# Substitutions in a nanobody against a bacterial nucleotidyltransferase family protein

Target, a bacterial nucleotidyltransferase family protein: MNQTAAIVLAAGASRRLGQPKQALLHVGEPLLLRAARLARAAGAEPVIVVLGAYAAQLRPLLAGETVQIVENPDWEAGMGSSIRCGMAALPDTCEAVLFLVVDQPGLSVTHLQALLQATSGPYSMAASAYGQKLGVPAVFTARHFAALRTHEGPNGARQLLRSLPEQVARVPFPEGAWDIDRPEDLDRLSP

Starting nanobody (both chains numbered sequentially): QVQLVESGGGLVRTGGSLRLSCAASGSISSFNAFKWYRQAPGLQREWIATIYSRVFAKYASSVEGRFTGSRENEETVYLYLNNLEPEDTAVYYCEVYLILEAESYWGQGTQVTVSS

This is the structural model for those sequences.
Amino acid sequence: MNQTAAIVLAAGASRRLGQPKQALLHVGEPLLLRAARLARAAGAEPVIVVLGAYAAQLRPLLAGETVQIVENPDWEAGMGSSIRCGMAALPDTCEAVLFLVVDQPGLSVTHLQALLQATSGPYSMAASAYGQKLGVPAVFTARHFAALRTHEGPNGARQLLRSLPEQVARVPFPEGAWDIDRPEDLDRLSP
Amino acid sequence: QVQLVESGGGLVRTGGSLRLSCAASGSISSFNAFKWYRQAPGLQREWIATIYSRVFAKYASSVEGRFTGSRENEETVYLYLNNLEPEDTAVYYCEVYLILEAESYWGQGTQVTVSS
Repeated sequence: MNQTAAIVLAAGASRRLGQPKQALLHVGEPLLLRAARLARAAGAEPVIVVLGAYAAQLRPLLAGETVQIVENPDWEAGMGSSIRCGMAALPDTCEAVLFLVVDQPGLSVTHLQALLQATSGPYSMAASAYGQKLGVPAVFTARHFAALRTHEGPNGARQLLRSLPEQVARVPFPEGAWDIDRPEDLDRLSP
Repeated sequence: QVQLVESGGGLVRTGGSLRLSCAASGSISSFNAFKWYRQAPGLQREWIATIYSRVFAKYASSVEGRFTGSRENEETVYLYLNNLEPEDTAVYYCEVYLILEAESYWGQGTQVTVSS
């Protein structure tokens, strides 16, 4: 595989949870560091971390990590602004980009590897499938970079996935339906 | 006000071991990370370990495999220094980073001297 970057979307405020989910521990590891580690272990390079609401709090946790940090001052506008922010840091040599979030404790290197391998033949994109729904983590090849750089609205890249369904490889990820969003979701973590 | 106290430094022979401790006093939030640094005479301060939890820590390549961090509780961590060499001679510093407050507190350091 040629160069595939990862963009870890970590700019959100965790409003319904009431604390920065990026710093919550799973198996003793902060979710933010876990997401970056899994992306690297799956073969993504570089790993770009997009911070926003908690940028000042989270940047010191990434000290010493082999990641590129970008701060999105417009994080309140929604996921689309964070995608554009991460895409602006993407090296010109990348042929694909992997997007992932920090709040899916069921994520594995195996699932990420499956997504990265699925973009071949007719498939210019690969997405995690939750039954009939598609979402992140997801991989987009370079033909989609212009759309990702100009995407507007709060939905992230979901609209792009829906616009060309025959070009999307669907990789089952039922474990990803259980994300960390509200206080009761904390039971899914092993701190 | 958070105060950190490092202890456990001393003089040891090459190949020896020490346990450093770092204890915070006062109230600190549970969202924190402890970091260890060292500074040899005439050199810049070097990061050597970050301890996030009882089971997860990260180390600089210069000490990986020889140094082990552990977390006793929210306010106390240890750094086990094994197979010490004269090049490990330095003042060892502890920092606690309080994530929600975005604030760091530092100890005054503990001297480790490794003799031939």

None of these binders has been made or assayed; all structures and binding effects are predictions.

## 1. F56H, K58R, Y97Q, I99Q

These substitutions probably impair binding severely. In the baseline, here the starting nanobody, CDR2's F56 lies against target G28, E29 and P30, and K58 pairs with target E65. In CDR3, Y97 contacts target A56, Q57 and P60, while I99 meets target A23 and L61. The mutant has no reliable pose, perhaps because three hydrophobic side chains become more polar.

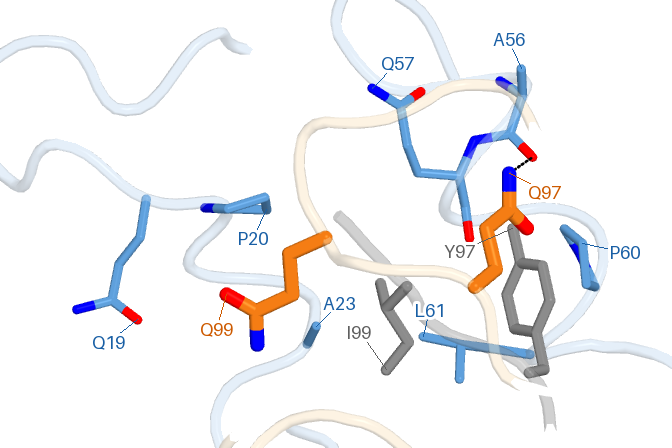
Y97Q and I99Q near target A23, Q57, P60 and L61, with old side chains gray, new ones orange and target residues blue. Throughout, dashed lines are the polar contacts of just the one model drawn; the text follows the consensus of the predictions, so the two can differ.

## 2. F31M

The F31M mutant is predicted to bind far better and becomes the baseline. In CDR1, F31 rests on target A23 and L24; methionine keeps A23 and exchanges L24 for P20. A flexible, still nonpolar chain may fit here more easily than a rigid ring.

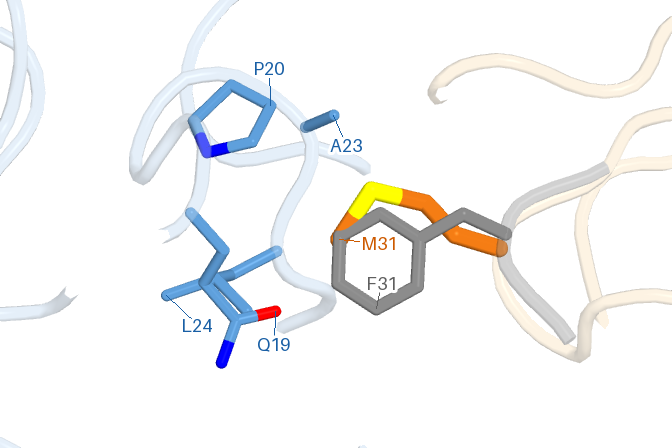
F31M with target P20, A23 and L24.

## 3. M31F, S53E, F56L, I99V

With these substitutions, affinity will probably fall steeply. M31F undoes the previous gain, while F56L and I99V shrink nonpolar contacts. S53E puts a charge where CDR2's serine hydrogen-bonds to the backbone of target G28, next to acidic E29. No dependable pose emerges to separate these effects.

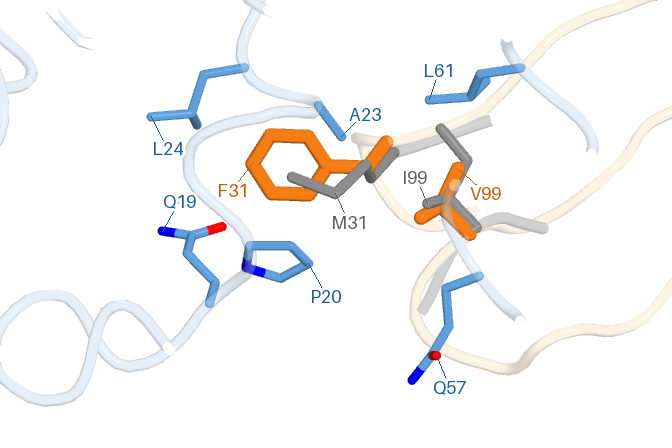
M31F and I99V with target P20, A23, L24 and L61.

## 4. S53W, V55P, F56T

This mutant appears, in prediction, to fall far short of the baseline. All three sites lie in CDR2, facing the target loop around G28, which V55 only grazes. The binding mode is uncertain, but tryptophan may crowd that loop, proline may distort CDR2, and threonine offers less surface than F56.

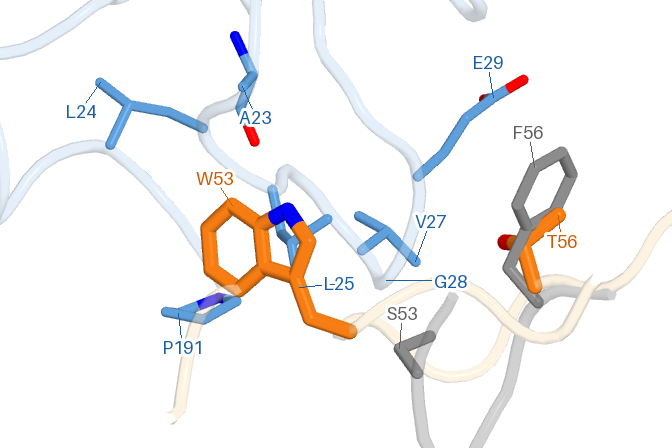
F56T and S53W, overlaid on the baseline pose, near target V27, G28 and E29.

## 5. A33V, S53R, I99P, L100F

Predicted affinity for this combination is sharply down. Baseline A33, in CDR1, scarcely reaches target L61, and CDR3's L100 leans on target P20. The mutant cannot be placed reliably. Arginine may be too large for S53's seat against target G28, and proline may reshape CDR3 where I99 meets the target helices.

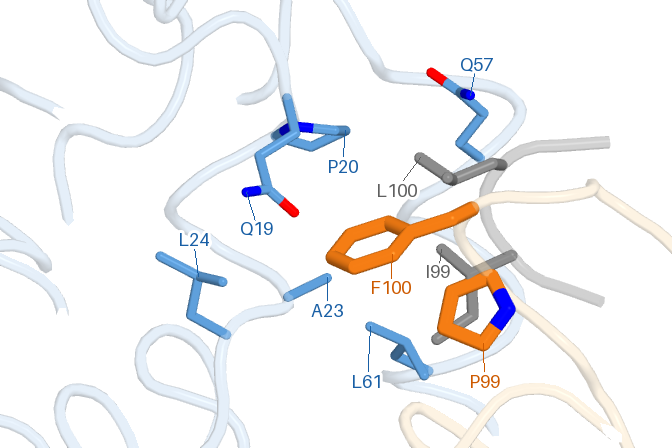
L100F and I99P with target P20, A23 and L61.

## 6. Y52A, F56L, L100I, A102G

This set is predicted to weaken binding greatly. CDR2's Y52 covers target P30 and L33 and hydrogen-bonds to the backbone of target L61; alanine is too short for that role. The other substitutions alter side chains facing target G28–P30, P20 and Q57. Lost packing is a plausible cause, though no firm pose confirms it.

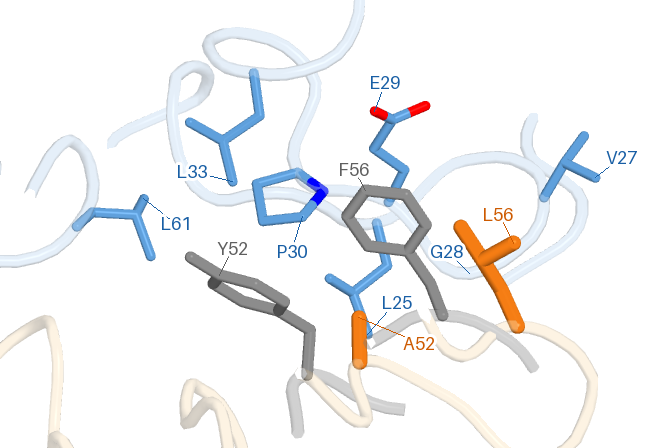
Y52A and F56L with target G28, P30, L33 and L61.

## 7. Y52F, R54K, Y97F

These substitutions bring a probable improvement in binding and form the new baseline. Both tyrosines give up hydrogen bonds to the target backbone, yet F52 packs against target P30, L33 and L61, and F97 against target Q57, P60 and L61. Binder W47, in the framework, gains target G64, and binder A102 gains target A56. Position 54 has no lasting contact either way. The rings seem to matter more than their hydroxyls, although no substitution is tested alone.

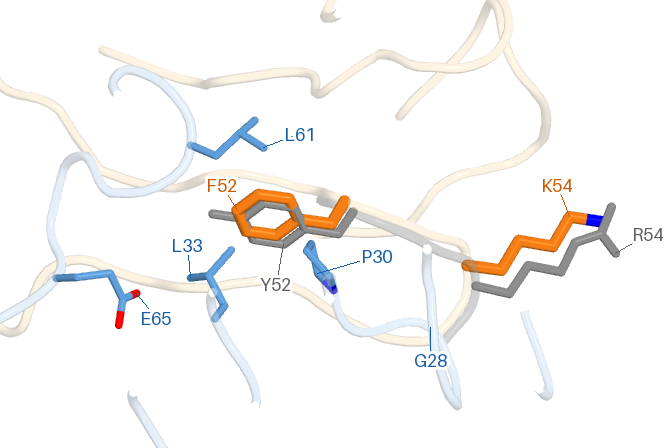
Y52F and R54K with target P30, L33 and L61.

## 8. F52I, S53E, F56L, L100Y

This mutant is predicted to bind far worse and is dropped. It removes both CDR2 rings flanking target P30, places an acid beside target G28 and E29, and enlarges the residue on target P20. Aliphatic chains may cover proline less well than flat rings, but the modelled pose is too uncertain to tell.

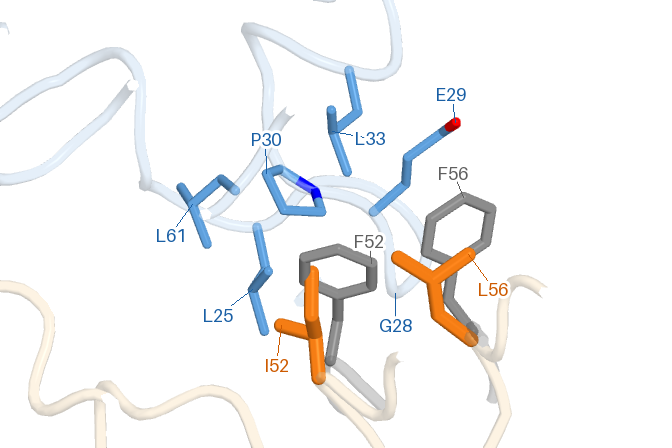
F52I and F56L with target E29, P30, L33 and L61.

## 9. K35R, F52L, F56R, L100V

Affinity will probably drop markedly with these substitutions. In CDR1, R35 preserves lysine's hydrogen bond to the backbone of target P60. L52 loses target L61, as does binder F97, and V100 only brushes target P20 and Q57. R56 forms a salt bridge with target E29, but leaves target P30 and approaches the like-charged target R37. The new bridge and added contacts from binder M31, K58 and I99 apparently fail to compensate.

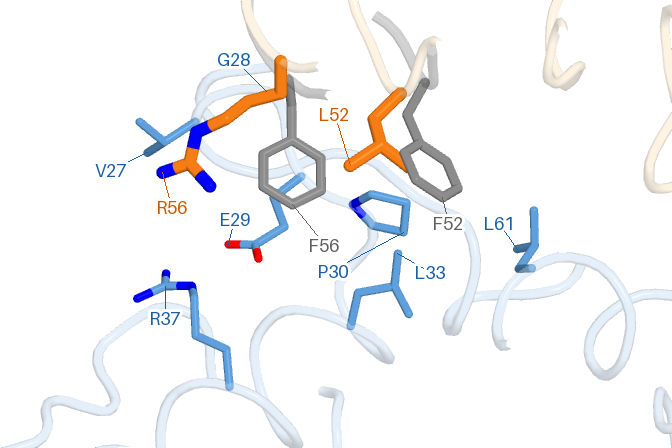
F52L and F56R with target E29, P30, R37 and L61.

## 10. K35R, F52V, S53Y

With these in place, the modelled binder greatly underperforms the baseline. No trustworthy pose is found. Since arginine can keep the hydrogen bond to target P60, suspicion falls more on valine's short reach toward target P30, L33 and L61, and on tyrosine's bulk against target G28.

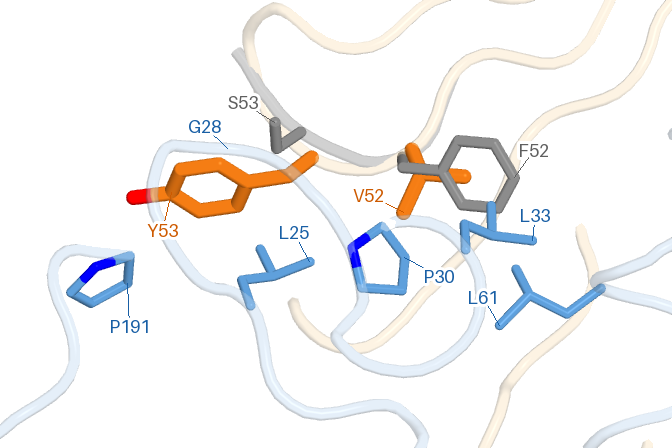
F52V and S53Y with target G28, P30, L33 and L61.

## 11. K35L, K58N, L100M

Predicted affinity for this mutant is down. L35 cannot hydrogen-bond to target P60 and hardly reaches it. N58 trades the salt bridge with target E65 for hydrogen bonds to target R37 and E65, while M100 keeps target P20 and adds Q19. Removing the two lysine interactions probably costs more than the new contacts return.

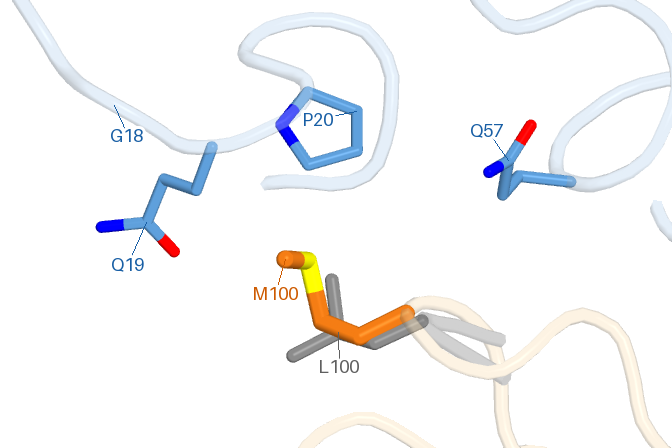
L100M with target Q19 and P20.

## 12. S29P, A33V, F52Y, K58R

This set is predicted to improve binding and becomes the baseline. V33 now packs against target L61. Y52 regains its hydrogen bond to that residue's backbone while keeping the ring contacts, and R58 maintains the bridge to target E65. CDR1 position 29 stays clear of the target, and binder M31 loses target A23. Fuller engagement of L61 may explain the gain, but the credit cannot be divided.

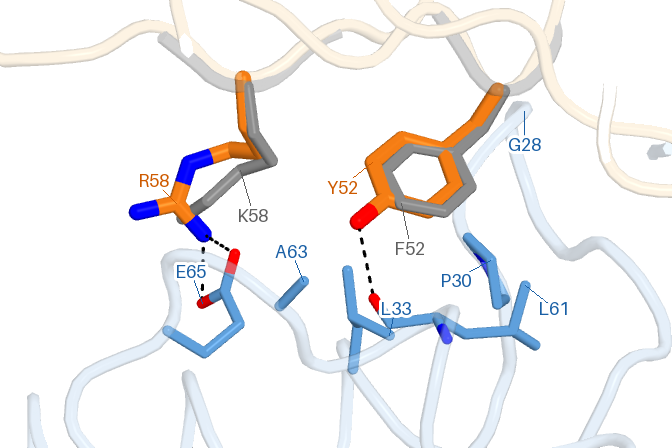
F52Y and K58R with target P30, L33, L61 and E65.

## 13. V33T, S53R, F56L, L100Y

These substitutions probably cause a large loss of binding. Threonine brings a hydroxyl to nonpolar target L61, and tyrosine adds bulk at target P20. The mutant lacks a convincing pose; once again, the small serine and the ring that fit the target's G28 loop are replaced, which may be responsible.

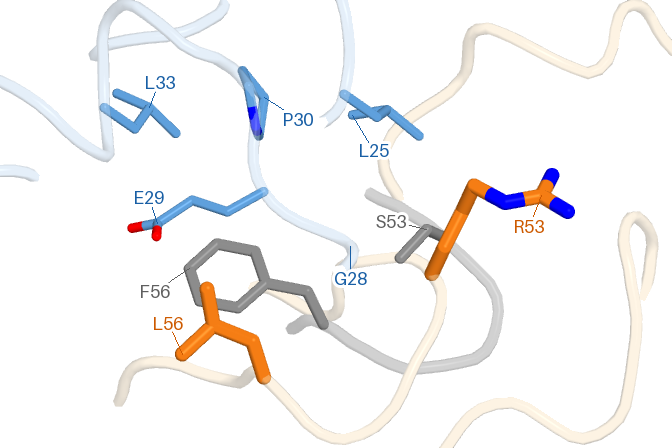
F56L and S53R with target G28, E29 and P30.

## 14. L100Q

The L100Q mutant shows no real gain or loss in predicted binding, so the baseline keeps leucine. Glutamine retains target P20 and adds Q19; binder M31 picks up target P20 and A23, and binder I99 picks up target Q57. Position 100 evidently tolerates a polar chain, and extra contacts need not bring improvement.

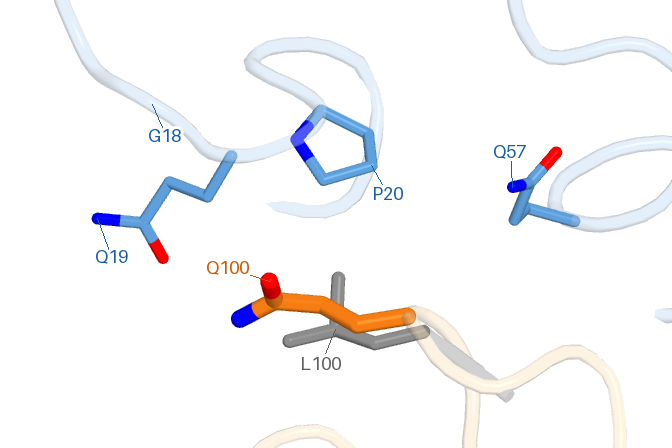
L100Q with target Q19 and P20.

## 15. M31H, K35M, F56V, A102F

With these substitutions, affinity will probably decrease sharply. Baseline M31 only skims target Q19 and A23. K35M removes the hydrogen-bond donor to target P60, F56V removes the ring on target P30, and A102F may crowd the target helix at A56 and Q57. Without a secure pose, these explanations remain tentative.

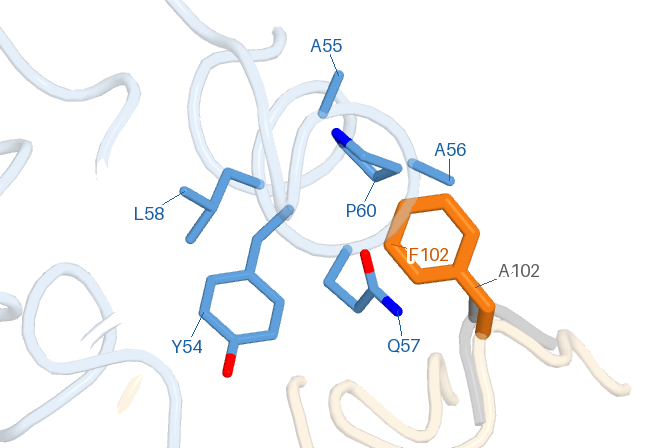
A102F, overlaid on the baseline pose, near target A56 and Q57.

## What the target asks of a binder

The best design is mutant 12, which carries S29P, F31M, A33V, R54K, K58R and Y97F. Its interface is modelled with confidence, and it is predicted to bind far better than the starting nanobody.

Final sequence: QVQLVESGGGLVRTGGSLRLSCAASGSIPSMNVFKWYRQAPGLQREWIATIYSKVFARYASSVEGRFTGSRENEETVYLYLNNLEPEDTAVYYCEVFLILEAESYWGQGTQVTVSS

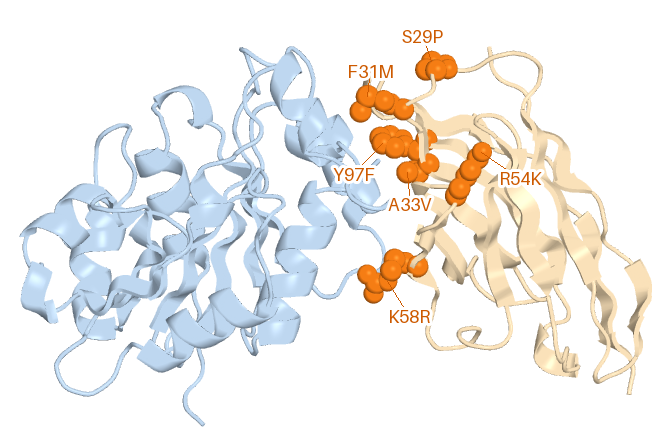
The final complex, with the target pale blue, the binder pale orange and side chains that differ from the start as orange spheres.

The predictions favor nonpolar packing around target L61 and P30, supplied by binder V33, I99 and aromatic rings at 52, 56 and 97. Either tyrosine or phenylalanine serves at 52. They also favor a small hydrogen-bonding residue at 53 against target G28, lysine at 35 for the backbone of target P60, and a positive charge at 58 for target E65. Binder W47 and the small A102 complete the interface. Position 100 accepts leucine or glutamine on target P20. Methionine at 31 is the only gain traced to a single substitution, although its contacts vary between models.

The predictions argue against enlarging S53, removing the rings at 52 or 56, and replacing I99 or K35. These cautions come from combined substitutions, so the cost of each alone remains uncertain.